# Substitutions in a nanobody designed against a Bosea cupin protein

The target is a cupin type-2 domain-containing protein from an unclassified Bosea, possibly a single domain of it. The site consists of largely hydrophobic β-strands bordered by loops bearing several glutamates.

Target sequence: MTGGDGIAETTSSARVTGRVDVTATPESENSGLAARMTFHPGARTDWHTYPAGQTLLVIEGLGRAQRGDGAIEPMQPGDAIWFEPGERRWFGASPEHSIALLVLAESGSDDDVVWLESVDDADYHAN

Starting nanobody (VHH): QVQLQESGGGLVQAGGSLRLSCAASGSISSINFLGWYRQAPGKQRELVAAIYGRTRLIYANSVKGRFTISRDNAANTVYLQMNSLKPEDTAVYYCNVLDLVWKRPPLRYWGQGTQVTVSS

The two are predicted to dock like this:
């Protein structure tokens, strides 16, 4: 599957499958406190945790996320998804549509992210 | 706890301009996210523009280069300057703020909305 092997484009603090563009970076800041991220179709983060609260705001597009052992949750424009401190999560685009997210964190930096396993295609498509 | 009131909507010809205002009942100087959403008939609500943190700006692709969001903390007011308006911008526009509460889900406040109608 040639299209499924897209080149990951990440910041030093993020690990992803597929293509992710950071389109609104705080050039004067060195933290991951806020980022605008665009995930191309099928792209997603690895599982990870963050030691502070984190909110995703969906600007545009369609996506999916998962926390803990829960079911995959769809994301659509206008949604706000809250992750508790230390909660395992991943998020990304839907299989056929990109998603643009505003990722808001209470405090901390990208270096505080604890990256875990990747999300393979079987788990990404699970329902 | 925070009440938001939008104003400045109305009827305008395509290519025209409007400036929306969102007056808050309390201080917005500490608010982490200040944004405008819109909802057209038969469509889902979408984010139009937002200010995050002190100075960061986000715009929907459909409005980049035409709309400008700003804030006046002394007046507790958020603005949306809308230029080069198109019929597709016709919608109810809502002001929204998100207060990131320490170790708790954020508090989210909405205004009542103001109608913008762009005629061709």
């Amino acid at each position: 599957m040639t299209g499924g092997d897209g080149i990951a484009e990440t910041t030093s603090s993020a690990r992803v499958t597929g293509r992710v563009d950071v389109t609104a970076t705080p050039e004067s800041e060195n933290s991951g406190l806020a980022a605008r991220m665009t995930f191309h179709p099928g792209a997603r983060t690895d599982w990870h945790t963050y030691p502070a609260g984190q909110t995703l705001l969906v600007i545009e597009g369609l996506g999916r996320a998962q926390r803990g052992d829960g079911a995959i949750e769809p994301m659509q424009p206008g949604d706000a998804i809250w992750f508790e401190p230390g909660e395992r999560r991943w998020f990304g685009a839907s299989p056929e549509h990109s998603i643009a997210l505003l990722v808001l964190a209470e405090s901390g930096s990208d270096d505080d992210v604890v990256w875990l396993e990747s999300v393979d295609d079987a788990d990404y498509h699970a329902n | 706890q925070v009440q938001l009131q939008e104003s400045g909507g109305g009827l305008v010809q395509a290519g025209g301009s409007l400036r929306l205002s969102c007056a808050a009942s309390g201080s917005i100087s500490s608010i982490n996210f200040l944004g405008w959403y819109r909802q057209a008939p038969g469509k889902q609500r979408e984010l139009v523009a937002a200010i995050y943190g002190r100075t960061r700006l986000i715009y929907a692709n459909s409005v980049k280069g035409r709309f400008t969001i700003s804030r006046d903390n002394a007046a507790n007011t958020v603005y949306l300057q809308m230029n080069s308006l198109k019929p597709e911008d016709t919608a109810v526009y809502y002001c929204n703020v998100l207060d990131l509460v320490w170790k708790r889900p954020p508090l989210r406040y909405w205004g009542q909305g103001t109608q913008v109608t762009v005629s061709s």

All structures and outcomes are predictions, with no experimental measurements behind them. Numbering is sequential along each chain and follows no antibody scheme.

Initially, binder Phe33 in CDR1 and Tyr52 in CDR2 together cover target Ala34, Leu57, Leu102 and Leu104. In CDR3, Pro105 and Pro106 rest against target Trp82.

## Tyr52→Trp + Tyr59→Gln

The Tyr52→Trp + Tyr59→Gln mutant ranks lower than the starting design. Binder Tyr52 lies against target Ala34, Leu102 and Leu104, whereas Tyr59 has no consistent partner. The mutant cannot be placed reliably on the target. The larger indole may fit poorly, although the two substitutions are not separated.

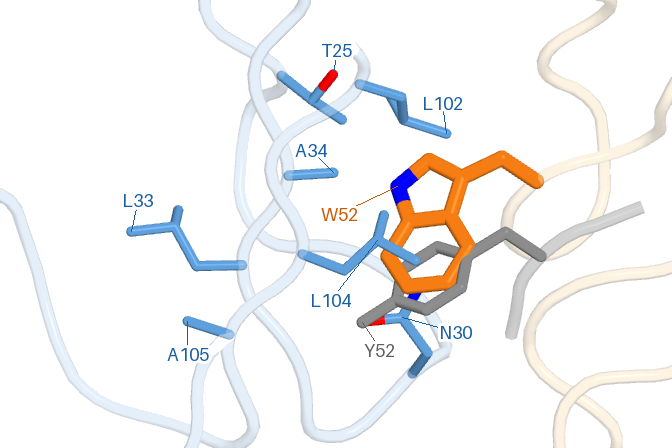
Tyr52→Trp near target Ala34, Leu102 and Leu104, with the old side chain gray, the new one orange and target residues blue. Only one of the repeated predictions is pictured each time, with dashes for its possible hydrogen bonds; the discussion ignores those that don't recur across predictions.

## Tyr59→Arg

Tyr59→Arg leaves predicted affinity essentially unchanged, and the starting design is retained. Neither side chain at this CDR2 position engages the target consistently, which may explain the tolerance, although binder Lys103 loses its backbone hydrogen bond to target Glu106.

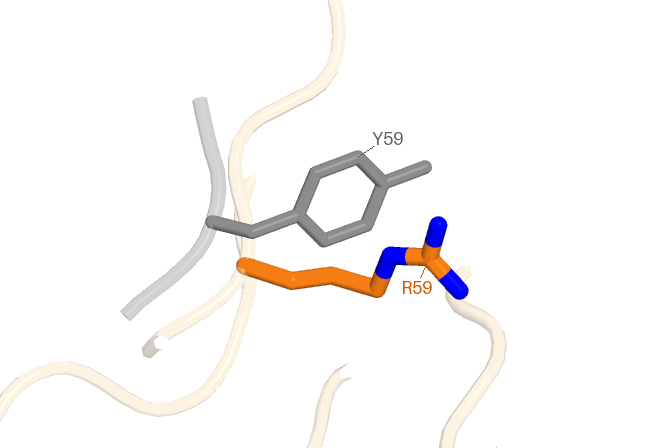
Tyr59→Arg, with no target residue close enough to be drawn.

## Phe33→Leu + Pro105→Leu

Phe33→Leu + Pro105→Leu is predicted to impair binding. Binder Phe33 normally contacts target Leu57 and Leu102, and Pro105 meets target Trp82, but the mutant has no dependable binding geometry. Both replacements are hydrophobic, suggesting that ring shape or rigidity matters at one position or both.

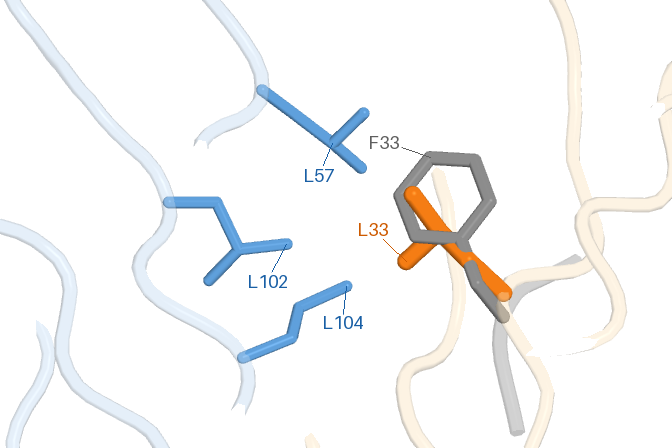
Phe33→Leu, overlaid on the earlier design's pose, with target Leu57, Leu102 and Leu104.

## Lys103→Arg

Predicted affinity is higher with Lys103→Arg, and this mutant becomes the best design so far. The CDR3 residue keeps its backbone hydrogen bond to target Glu106 and now also reaches target Pro85, plausibly because guanidinium offers a broader packing surface. Elsewhere, binder Arg108 gains contact with target Ala80, while binder Ile58 leaves target Leu102.

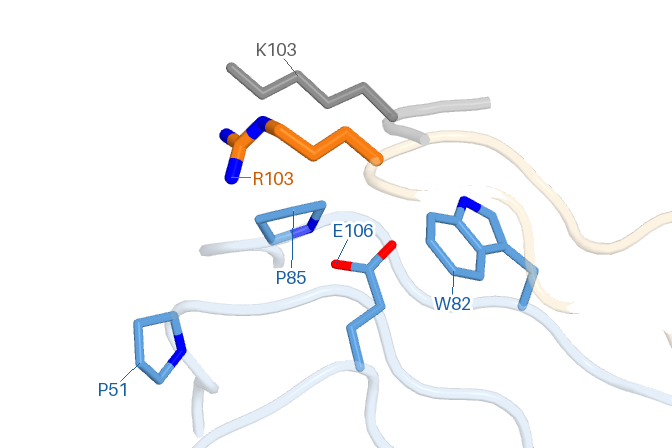
Lys103→Arg with target Pro51, Trp82, Pro85 and Glu106.

## Ile58→Glu

Ile58→Glu is predicted to stabilize the complex greatly and is carried forward with Arg103. In the preceding design, this CDR2 isoleucine lies against target Arg36 and Ile59. Glutamate preserves both contacts and adds a salt bridge to Arg36. Charge pairing probably outweighs the packing lost elsewhere, at target Pro26, Gly78 and Ala80.

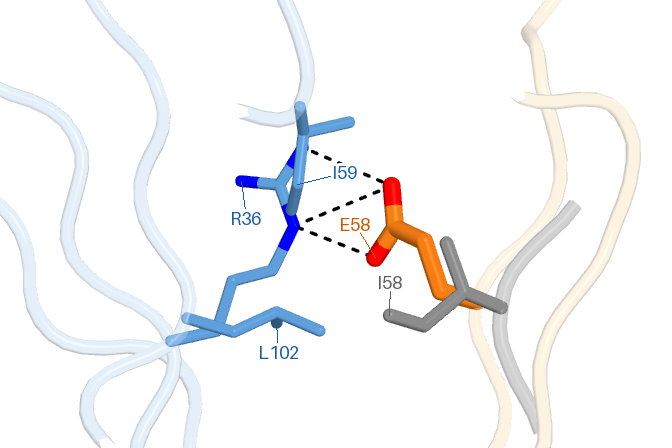
Ile58→Glu with target Arg36, Ile59 and Leu102.

## Arg56→Gln

The predicted effect of Arg56→Gln is negative. In the best design so far, this CDR2 arginine runs along target Ala24 and Thr25 and hydrogen-bonds to the Thr25 backbone. Glutamine retains only the packing against Thr25, perhaps for lack of reach. Binder Leu100 also loses contact with target Leu104.

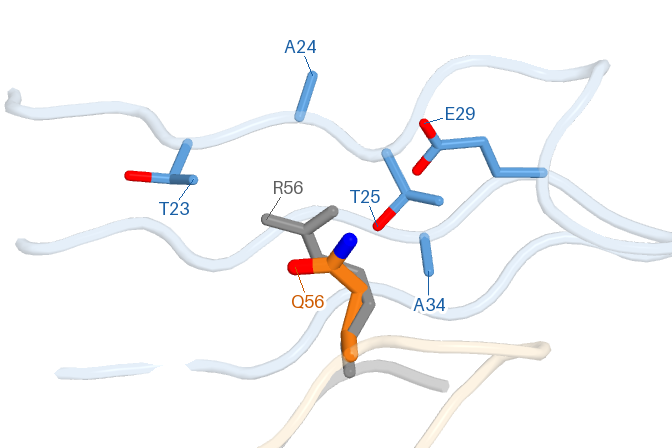
Arg56→Gln with target Ala24, Thr25 and Glu29.

## Glu58→Asp + Arg103→Lys

With Glu58→Asp + Arg103→Lys, predicted affinity is much lower. The shorter aspartate still forms a salt bridge with target Arg36 but no longer reaches Ile59. Lysine keeps the backbone bond to target Glu106 but gives up Pro85, reversing an earlier favorable substitution. Lost packing at both positions may contribute, though the cost of aspartate alone is unknown.

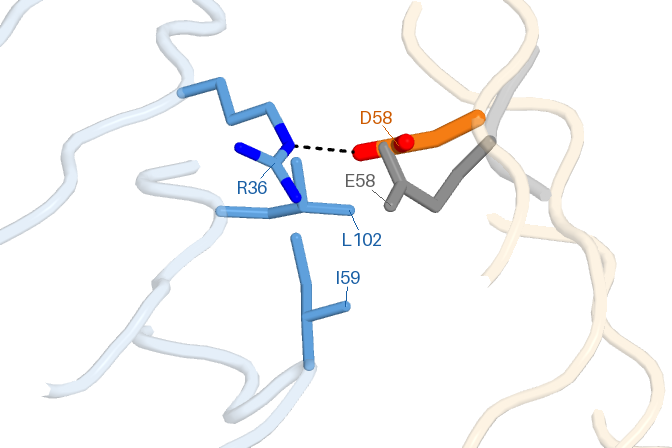
Glu58→Asp with target Arg36, Ile59 and Leu102.

## Phe33→Ser + Pro106→Val

Phe33→Ser + Pro106→Val is predicted to destabilize the complex severely, and no trustworthy bound orientation emerges. Serine removes the ring covering target Leu57 and Leu102, while valine replaces the proline seated on target Thr55 and Trp82. Lost hydrophobic surface, a looser CDR3 or both could be responsible.

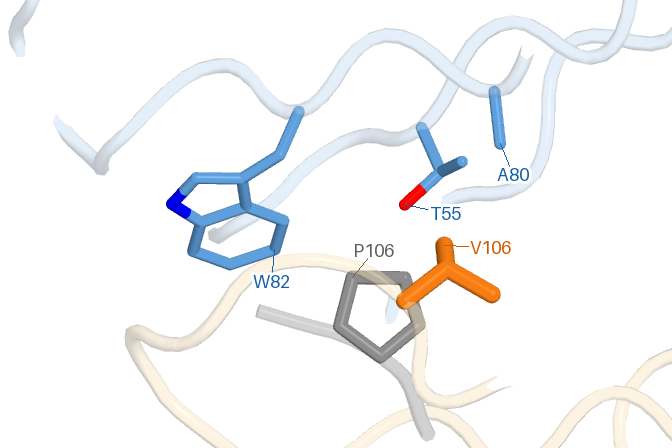
Pro106→Val, overlaid on the earlier design's pose, with target Thr55, Ala80 and Trp82.

## Arg108→Ser

Arg108→Ser ranks lower than the best design so far. This CDR3 arginine donates a hydrogen bond to the backbone of target Gly78, whereas serine makes no persistent contact. Its hydroxyl probably sits too close to the binder's main chain to span the gap.

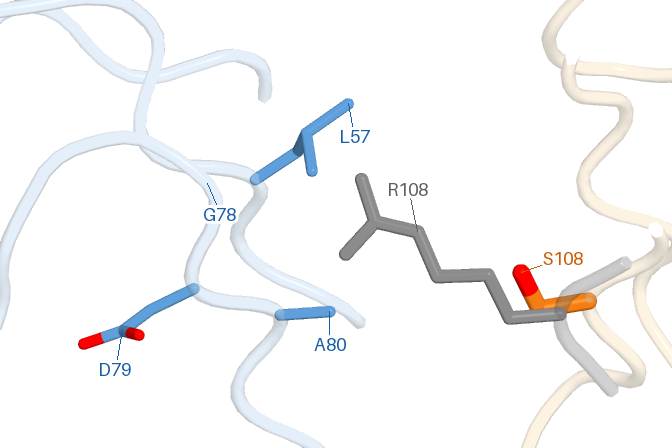
Arg108→Ser with target Gly78, Asp79 and Ala80.

## Arg103→Ser

Predicted affinity is lower for Arg103→Ser. Both the packing against target Pro85 and the backbone hydrogen bond to target Glu106 disappear. Since lysine and arginine each support that bond, a larger side chain may help position this part of CDR3.

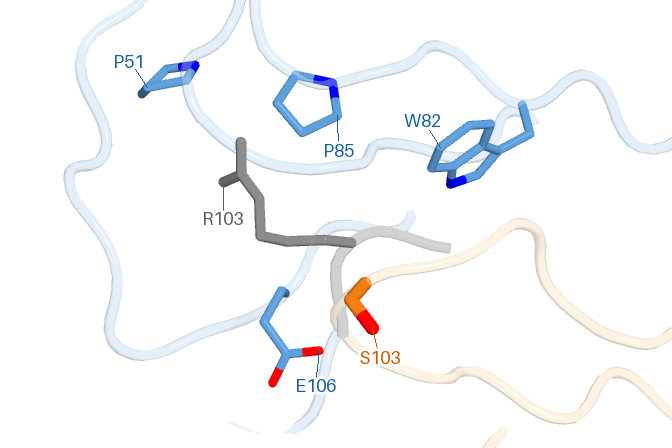
Arg103→Ser with target Trp82, Pro85 and Glu106.

## Arg103→Phe

Arg103→Phe has a strongly negative predicted effect. Phenylalanine retains both the contact with target Pro85 and the backbone bond to target Glu106, so the contacts do not explain the result. Losing positive charge near that glutamate is one possible contribution, although uncharged serine is less damaging.

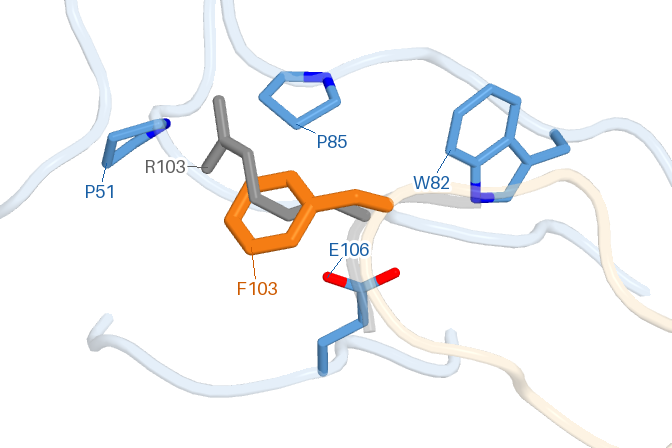
Arg103→Phe with target Trp82, Pro85 and Glu106.

## Arg56→Leu

Arg56→Leu is predicted to impair binding severely. Leucine has no side-chain donor for the backbone of target Thr25 and contacts target Leu102 instead. The nanobody shifts, and its Tyr52, Glu58 and Arg103 lose packing against target Ala34, Arg36 and Pro85, respectively. Together with the glutamine result, this suggests that a long hydrogen-bond donor anchors CDR2.

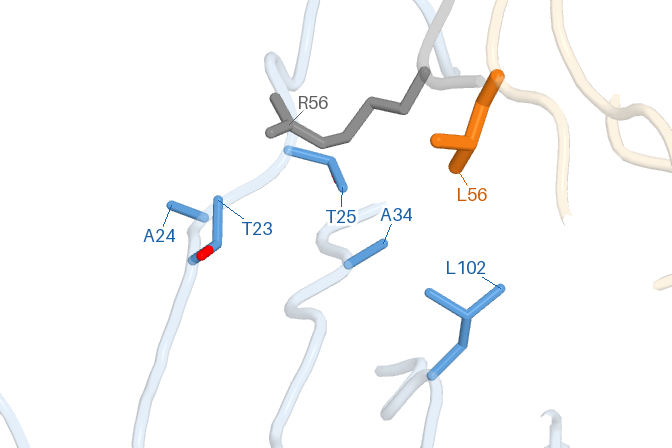
Arg56→Leu with target Ala24, Thr25 and Leu102.

## Phe33→Gly + Arg108→Gln

The Phe33→Gly + Arg108→Gln mutant ranks lower. Glycine abandons target Leu57 and Leu102, while glutamine preserves the bond to the backbone of target Gly78. The binder repositions, gaining framework contacts with target Leu62, Pro77 and Gly78 but losing CDR2 interactions with target Thr25, Ala34 and Arg36. The missing ring is a plausible cause, but neither substitution is tested alone.

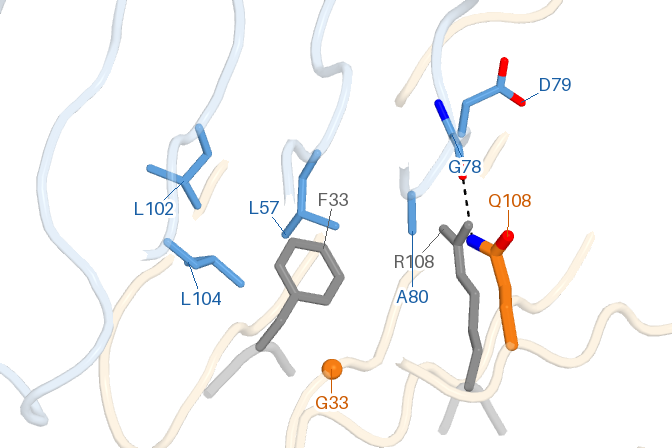
Phe33→Gly + Arg108→Gln with target Leu57, Gly78 and Leu102.

## Arg103→Asn + Pro105→Tyr

Predicted affinity is far lower for Arg103→Asn + Pro105→Tyr. Asparagine loses target Pro85 and Glu106 and only grazes Gly53 and Trp82. Tyrosine still meets target Trp82, but neighboring binder Pro106 separates from target Thr55. Together, the substitutions may disturb the shape of CDR3.

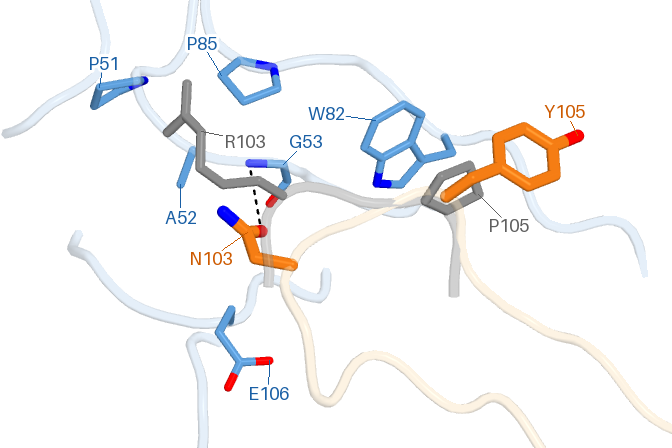
Arg103→Asn + Pro105→Tyr with target Gly53, Trp82, Pro85 and Glu106.

## Gly53→Leu + Arg108→Gln

Gly53→Leu + Arg108→Gln is predicted to improve binding, and both substitutions are carried forward. In CDR2, Gly53 only brushes target Ala34, whereas leucine lies against target Gly32 and makes a backbone hydrogen bond to target Ser31. Glutamine maintains the bond to target Gly78.

As the nanobody shifts, its Ile31 meets target Ser31 and its Tyr37 engages target Val58 and Pro77. Binder Arg103 loses target Pro85 and Glu106, and binder Glu58 loses its packing, but not its salt bridge, with target Arg36. The new contacts apparently outweigh these losses, though neither substitution can be credited individually.

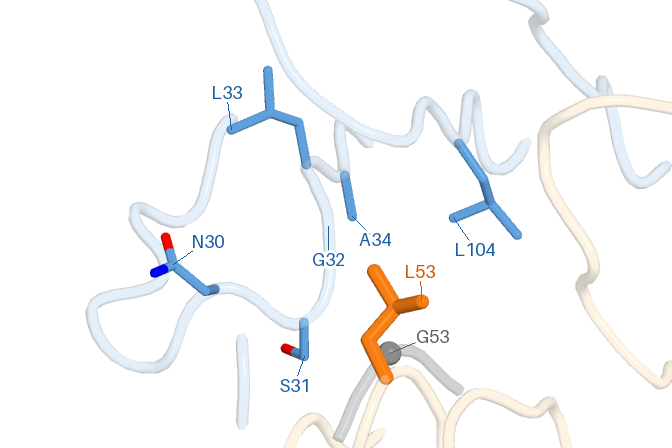
Gly53→Leu with target Ser31, Gly32 and Ala34.

## Leu53→Met

Leu53→Met is predicted to destabilize the complex. Methionine keeps contact with target Gly32 and extends to Ala34 and Leu104, but the backbone bond to target Ser31 is lost, as is the contact of binder Ile31 with that serine. Branched leucine may seat the binder against this loop better than the more flexible methionine.

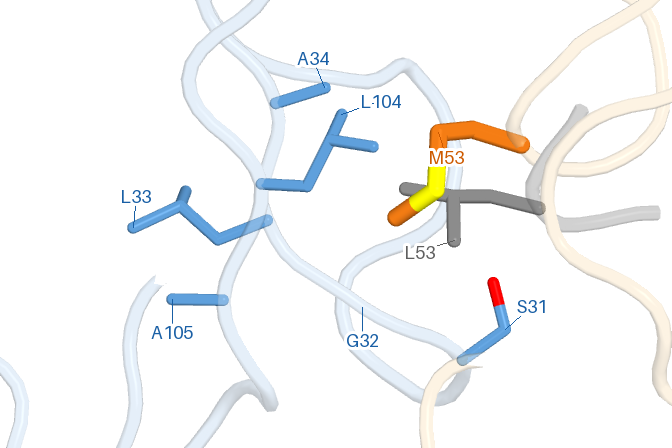
Leu53→Met with target Ser31, Gly32, Ala34 and Leu104.

## Final design and target preferences

The best design overall carries Gly53→Leu + Ile58→Glu + Lys103→Arg + Arg108→Gln. It ranks far higher than the starting design, and its interface is predicted with confidence.

Final sequence: QVQLQESGGGLVQAGGSLRLSCAASGSISSINFLGWYRQAPGKQRELVAAIYLRTRLEYANSVKGRFTISRDNAANTVYLQMNSLKPEDTAVYYCNVLDLVWRRPPLQYWGQGTQVTVSS

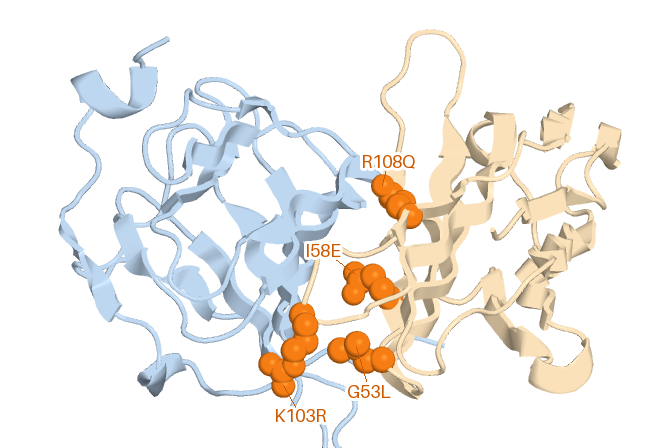
The final complex, with the target pale blue, the binder pale orange and side chains that differ from the start as orange spheres.

The predictions favor a hydrophobic center, with aromatic binder Phe33 and Tyr52 over target Leu57, Leu102 and Leu104, and binder Pro105 and Pro106 against target Trp82. Every mutant altering these binder residues ranks lower, although each carries two substitutions. Framework Tyr37, Gln44 and Leu47 extend the modelled interface through hydrogen bonds to the target backbone.

Around this center, the predictions favor glutamate at binder position 58, which both pairs with target Arg36 and reaches Ile59. They also prefer arginine at 56 for the backbone of target Thr25, leucine at 53 beside target Ser31 and Gly32, and a long donor such as glutamine or arginine at 108 for target Gly78. Arginine is the preferred residue among those tried at 103, although its contacts do not persist in the final pose.

They disfavor shortening the long polar side chains, or placing leucine at 56 or phenylalanine at 103. Added hydrophobic contact that comes at the expense of a hydrogen bond at the rim, as with methionine at 53, is likewise predicted to be a poor exchange.